# Changes to a minibinder against a T9SS type A sorting domain-containing protein

The target is a bacterial T9SS type A sorting domain-containing protein.

Target sequence: MPTNVNTSRSDMFDRINSTERRGGHGHATIPYNKYTMITKVTVRPNPFYTVLTLDVSCDSNRSIIVRMFNEGGKIVKMFSWYLVKGTNVTSINELSNLESGLFLLDIIDNEGAVLFSTKITKE

Starting binder sequence: MDEVRKRISKFLERYLGDPDFSDRSKIQVHYERKDGKNYLYIKFEGKTFLLLPGVPESRVTAYMIKATNLLQELLEENQ

Predicted structure:
Amino acid sequence: MPTNVNTSRSDMFDRINSTERRGGHGHATIPYNKYTMITKVTVRPNPFYTVLTLDVSCDSNRSIIVRMFNEGGKIVKMFSWYLVKGTNVTSINELSNLESGLFLLDIIDNEGAVLFSTKITKE
Amino acid sequence: MDEVRKRISKFLERYLGDPDFSDRSKIQVHYERKDGKNYLYIKFEGKTFLLLPGVPESRVTAYMIKATNLLQELLEENQ
């Protein structure tokens, strides 16, 4: 699956942009499972060309933030998305200007915790 | 950020006068890099409103989170 983009997340904003939550020190695993609001994530197609479709199911209403990073760790797409309980579907458009290759797509909550992460490939 | 661009432009000027704006899930904060500058803006149903021009790259996610939280608060208060 999909992957990543350049990012300002390696920026100096330590609180929420910190990668420590991704690094998981000790044994901190934040599994995509039944103890999170998000119960299903599908990112398609992979490989993608100019459009991605995100299908996200959740247990309650809340906002999330979707980010895409290129191989250099730069953010190339980022947007908020207010989820309603149940199935939510959206498209990420205007991806034709991205170079072919590997990207990281993740979803963070409104406190910056990573809820989902996957690699995707652009043709 | 200028009081999150004056409380998201006076909460999008009262839903932009759109009585069909019942699907608040369509309001999104978006990031865009253009001509070497980072922008955050609000997008919904073909309309856009600039929130912040010239966001420092190191802070763009933090500003996104802050704007997202305020927008969610505003949407939920006015249901």

All structures and effects on binding described here are computed, not measured.

## S58E

What happens when binder Ser58, in a loop, becomes glutamate?

Prediction: S58E is predicted to leave binding about the same. Neither side chain makes steady contact with the target, so the added negative charge appears to have no partner there. The starting design remains the current lead.

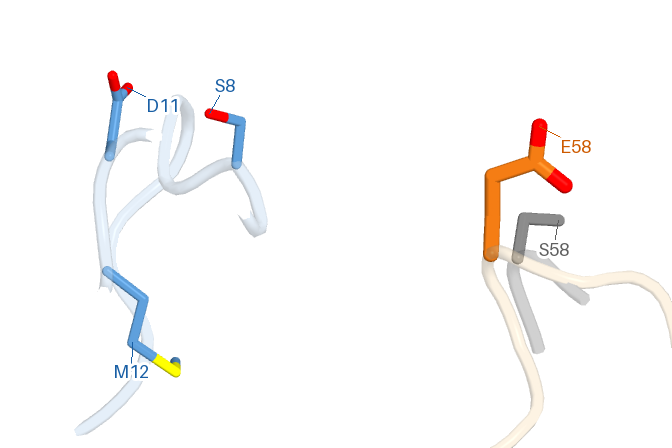
S58E near target Ser8, Asp11 and Met12, with the old side chain in gray, the new one in orange and target residues in blue. Dashes in these pictures mark polar contacts in a single prediction; the description keeps to bonds found in a majority of the models.

## E57V and V60A

How does the binder respond to valine at loop position 57 together with alanine at position 60 in helix 2?

Prediction: Little difference in binding is expected, and the mutant is set aside. Val57 rests against target Lys74, which Glu57 only grazes. Meanwhile, shortening Val60 reduces its packing against target Met78 to a light touch on Met78 and Ile75. The gain and loss may offset each other, though neither change is tested alone.

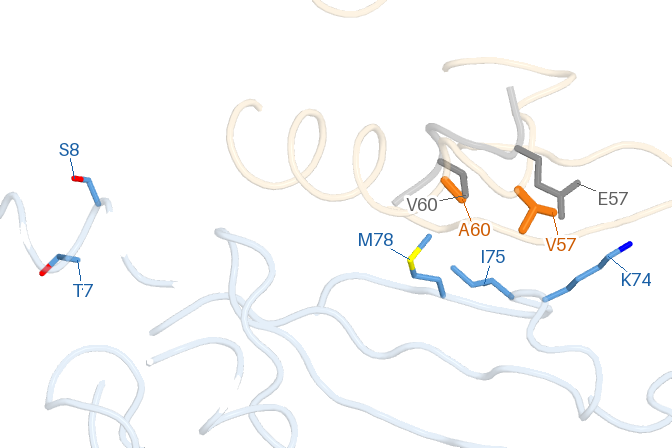
E57V and V60A with target Lys74, Ile75 and Met78.

## V29S and T68I

What follows from putting serine at position 29 in the binder's first strand and isoleucine at position 68 in helix 2?

Prediction: The pair is predicted to weaken binding greatly and is dropped. Ser29 keeps the backbone hydrogen bonds to target Ser80 but loses valine's packing against it. Ile68 still meets target Ile65, while trading Ser80 for Asn110. A less hydrophobic strand residue or a bulkier helix residue could each disturb the fit, and this mutant cannot separate them.

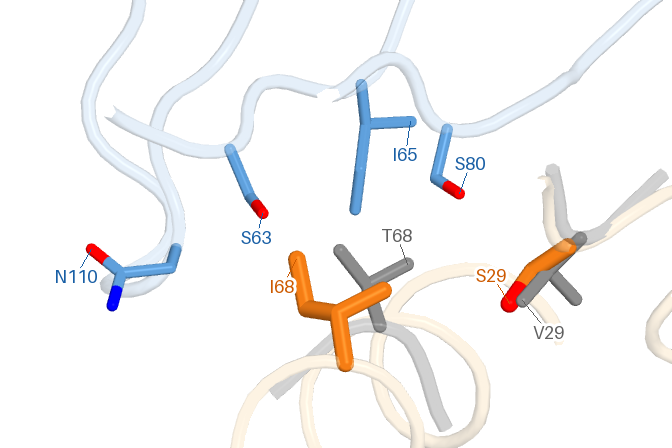
V29S and T68I with target Ser63, Ile65, Ser80 and Asn110.

## H30Y and E76D

How does the binder fare with tyrosine at strand position 30 and aspartate at helix position 76?

Prediction: Modelled binding hardly moves, so the current lead stays. Tyr30 lies against target Phe79 as His30 does, one ring replacing another. Asp76, a carbon shorter than glutamate, loses the hydrogen bond to target Tyr82, which suggests that this bond is dispensable.

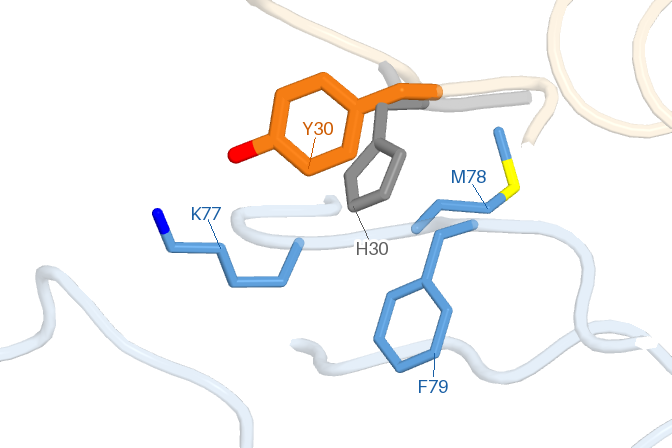
H30Y beside target Lys77, Met78 and Phe79.

## E57Q and T68Y

What is the effect of glutamine at binder position 57 combined with tyrosine at 68?

Prediction: This mutant is predicted to weaken binding sharply and is discarded. Gln57 gains contact with target Lys74 and a hydrogen bond to the backbone of Ile75. Tyr68 hydrogen-bonds to target Ser63 and touches Ser80 and Asn110, but gives up threonine's contact with target Ile65.

The binder also shifts, and its own Ile65 leaves target Ile65 and Ile108. Both mutants that enlarge Thr68 fare badly, hinting at limited room, although each carries another change.

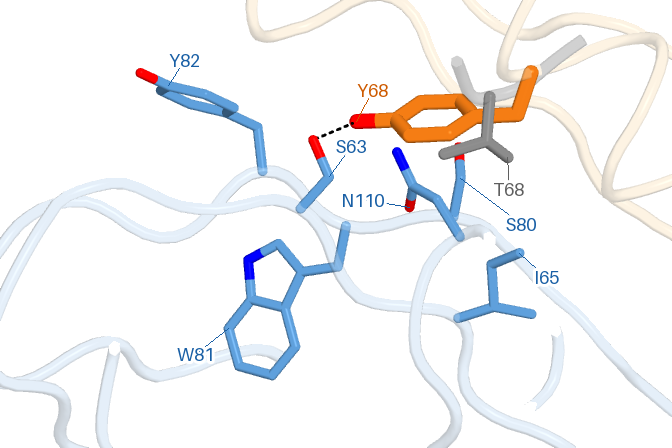
T68Y among target Ser63, Ile65, Ser80, Tyr82 and Asn110.

## N69H

What does histidine do in place of Asn69 in the binder's second helix?

Prediction: N69H is predicted to be roughly neutral and is not kept. Histidine still touches and hydrogen-bonds to target Asn110, though asparagine's bond to that residue's backbone disappears. Either polar side chain seems able to serve this partner.

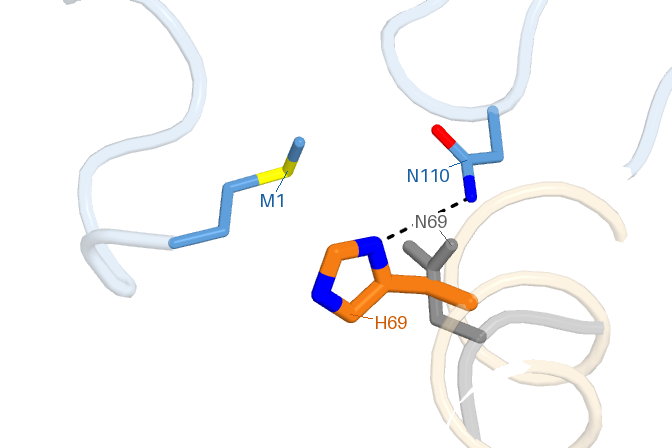
N69H with target Asn110 and Met1.

## A62M

Does it matter if binder Ala62, also in helix 2, grows into methionine?

Prediction: Binding is expected to stay much as it is. Neither residue holds a steady contact with the target, so the longer hydrophobic side chain adds no evident interface. The current lead is still the starting design.

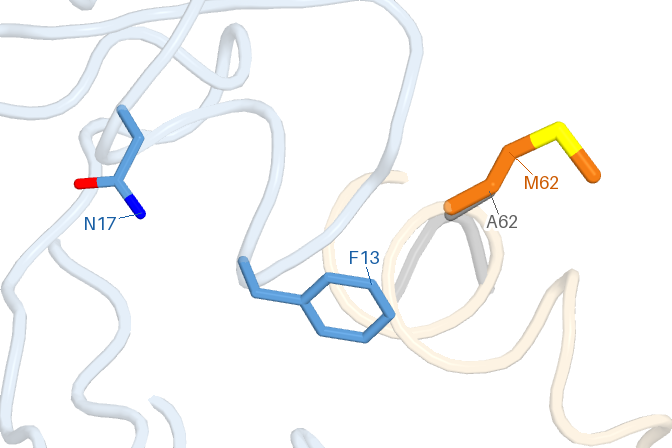
A62M with target Phe13 and Asn17.

## S25Q

What happens when Ser25, in the loop before the binder's first strand, becomes glutamine?

Prediction: S25Q is predicted to strengthen binding, and this mutant becomes the current lead. Serine touches only target Tyr82. Glutamine keeps that contact, reaches Val84, and hydrogen-bonds to Asn88 and the backbone of Tyr82.

Its length and terminal amide probably suit a patch that offers both nonpolar surface and polar partners. The improvement comes even though binder Glu76 loses its bond to Tyr82.

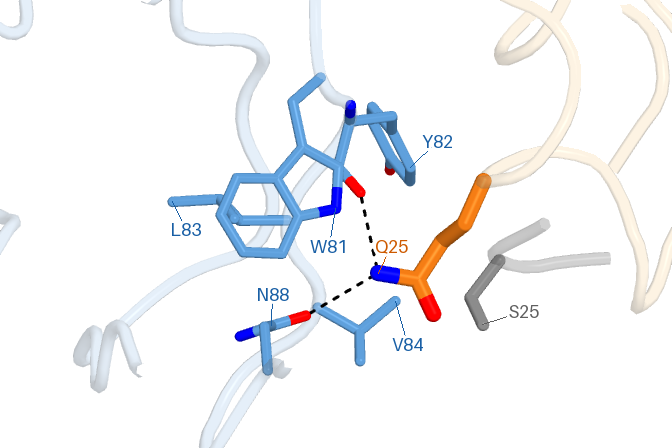
S25Q beside target Tyr82, Val84 and Asn88.

## Q25M and H30Q

How does the current lead respond to methionine at position 25 and glutamine at 30?

Prediction: Together they are predicted to weaken binding, so Gln25 and His30 stay. Met25 touches target Tyr82 but loses Val84, along with the hydrogen bonds to Tyr82 and Asn88. Gln30 still meets target Phe79. Methionine offers length without an amide, which makes it the likelier cause, though the change at 30 may contribute.

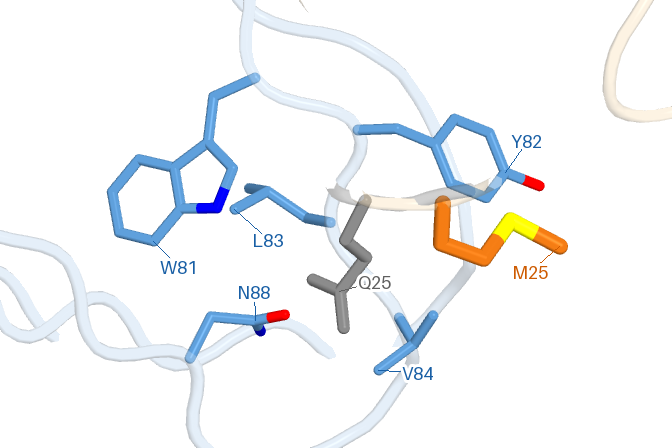
Q25M beside target Tyr82, Val84 and Asn88.

## V29I

What comes of enlarging binder Val29 to isoleucine?

Prediction: No clear effect on binding is predicted, and valine is retained. Ile29 preserves the backbone hydrogen bonds to target Ser80 and adds packing against it, while binder Gln28 loses its bond to that residue. Both side chains are hydrophobic and branched at the beta carbon, a type well suited to strands, which may explain the tolerance.

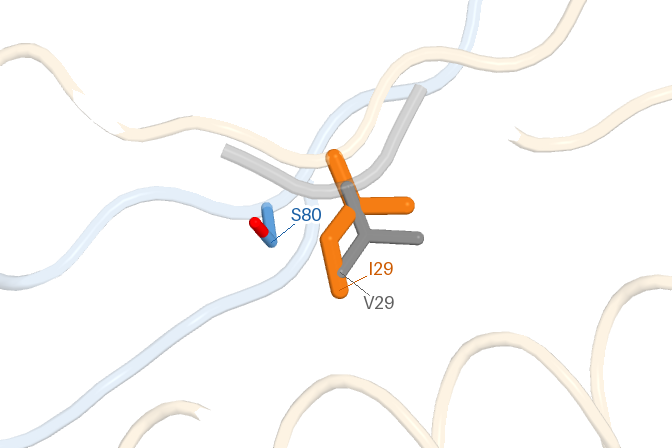
V29I next to target Ser80.

## R24T and Q28Y

What is the result of threonine at binder loop position 24 with tyrosine at strand position 28?

Prediction: The combination is predicted to weaken binding and is not carried forward. Arg24 lies against target Tyr82 in the current lead, whereas Thr24 makes no steady contact. Tyr28 meets target Phe79, giving up glutamine's packing and hydrogen bond with Ser80. Binder Gln25 also stops packing against Tyr82 and Val84, so either change may be unsettling the loop.

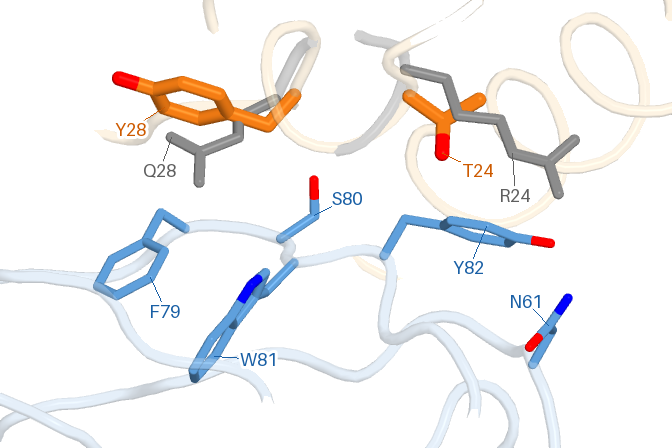
R24T and Q28Y with target Phe79, Ser80, Trp81 and Tyr82.

## R24F

What if binder Arg24 alone is replaced, this time by phenylalanine?

Prediction: Weaker binding is predicted, and arginine stays. An aromatic ring might seem a natural partner for target Tyr82, yet Phe24 makes no steady contact with the target. Binder Gln25 also loses target Val84. Arginine's long, flexible, charged side chain may fit beside Tyr82 in a way that a rigid ring cannot.

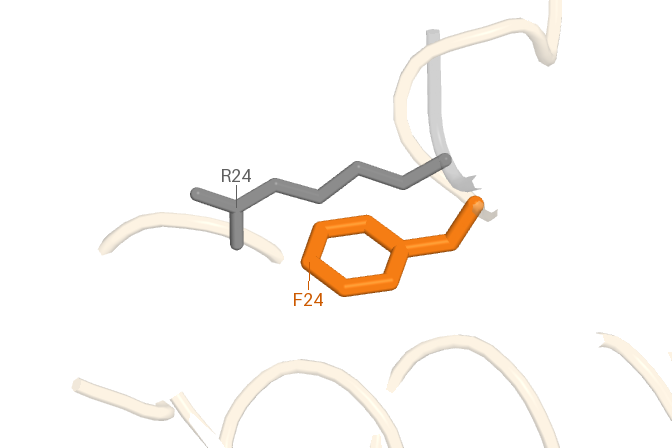
R24F, with the old binder laid onto the new pose and no target residue close enough to draw.

## F21I and A62Y

How does the binder fare with isoleucine at loop position 21 and tyrosine at helix position 62?

Prediction: These changes are predicted to strengthen binding, and both join Gln25 in the current lead. Neither position steadily touches the target before or after, and binder Gln28 and Gln72 even lose hydrogen bonds to the target backbone. The contacts do not explain the gain. An effect on the binder's own shape is possible, but neither change can take the credit alone.

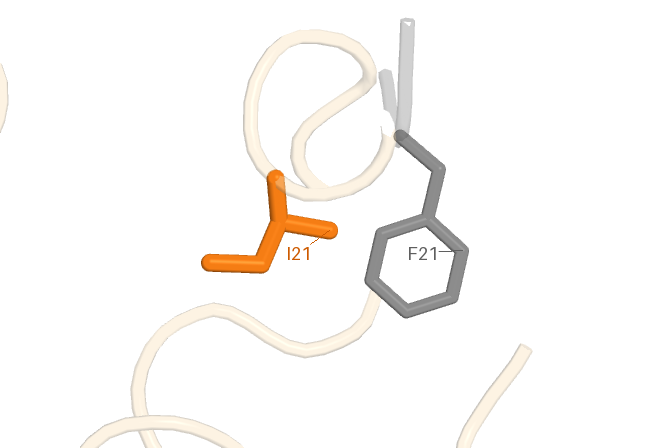
F21I, with the old binder laid onto the new pose and no target residue close enough to draw.

## Q25R and Q28M

What do arginine at binder position 25 and methionine at 28 do together?

Prediction: They are predicted to weaken binding and are left behind. Arg25 still reaches target Tyr82 and Val84, but without glutamine's hydrogen bonds. Met28 contacts target Trp81 in place of Ser80, and binder Arg24 loses Tyr82. As with Met25, the result suggests that length alone cannot replace the amide, although the accompanying change again leaves doubt.

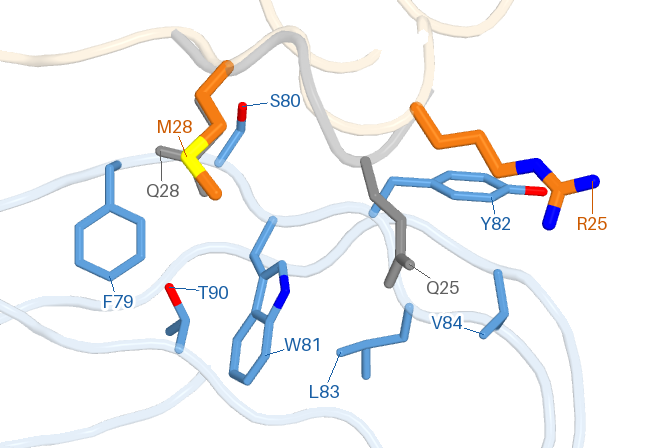
Q25R and Q28M with target Ser80, Trp81, Tyr82 and Val84.

## V29T

What happens when binder Val29 becomes threonine, which has nearly the same shape?

Prediction: A large weakening of binding is predicted, so the current lead stands. Thr29 keeps the backbone-to-backbone link with target Ser80 but loses the other hydrogen bond to it. The binder shifts, and its Arg24 and Gln25 come away from target Tyr82.

This change only swaps a methyl group for a hydroxyl. Given the tolerance of isoleucine and the poor showing of the serine-containing mutant, position 29 probably needs a hydrophobic side chain to keep the strand seated.

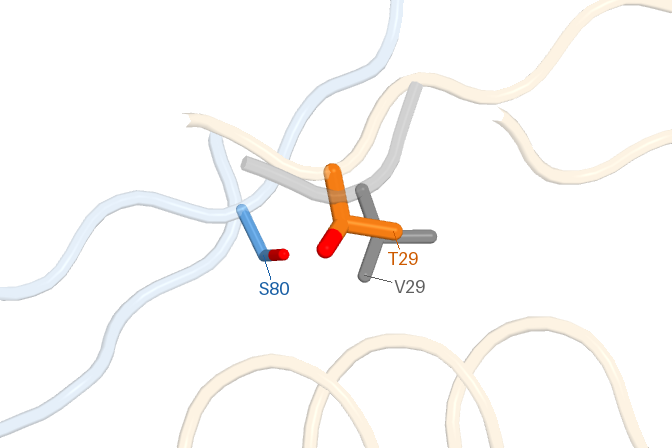
V29T next to target Ser80.

## R24H and Y62F

How does the binder respond to histidine at position 24 and phenylalanine at 62?

Prediction: The mutant is predicted to weaken binding and is not adopted. His24 still touches target Tyr82, and Phe62, like tyrosine, makes no steady contact with the target. The contacts offer no clear explanation. Losing arginine's reach and charge, or tyrosine's hydroxyl, could be responsible.

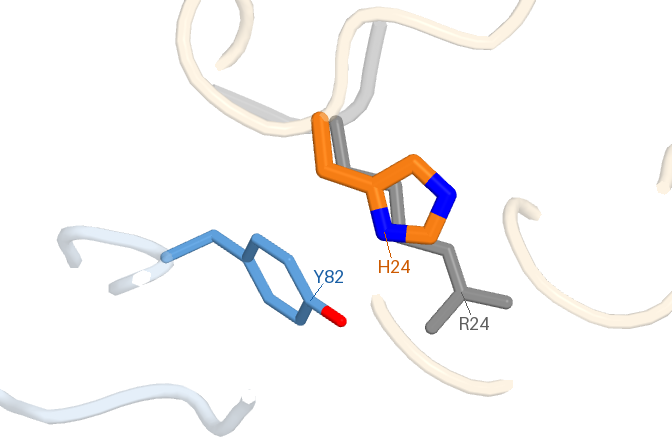
R24H beside target Tyr82.

## The final design

The best design overall carries F21I, S25Q and A62Y. It is predicted to bind more strongly than the starting design, and its interface is modelled with confidence.

Final binder sequence: MDEVRKRISKFLERYLGDPDISDRQKIQVHYERKDGKNYLYIKFEGKTFLLLPGVPESRVTYYMIKATNLLQELLEENQ

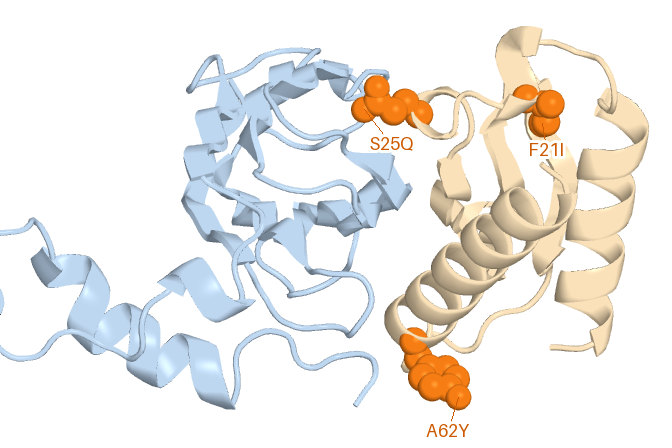
The final complex, with the target in pale blue, the binder in pale orange and the side chains that differ from the start as orange spheres.

## What this target wants from a binder

The predictions favor a binder strand paired with the target's own, with Val29 bonded to target Ser80 and Tyr31 to Met78 through their backbones. Position 29 does best with valine or isoleucine. Beside it, Gln28 meets target Ser80, and histidine or tyrosine at 30 covers Phe79.

In the preceding binder loop, they favor glutamine at 25, whose amide bonds to target Asn88 and the Tyr82 backbone, and arginine at 24 against Tyr82.

Binder helix 2 supplies the hydrophobic Val60, Met64 and Ile65 to a target surface formed by Ile65, Met78 and Ile108. It also carries the small Thr68 against target Ser80 and a polar residue at 69 for Asn110. Ile21 and Tyr62 are favored as a pair, for reasons the contacts do not reveal.

The predictions argue most clearly against a polar side chain at binder position 29 and phenylalanine at 24. On the less certain evidence of paired changes, they also discourage bulk at 68, other replacements for Arg24, and giving up Gln25 or Gln28.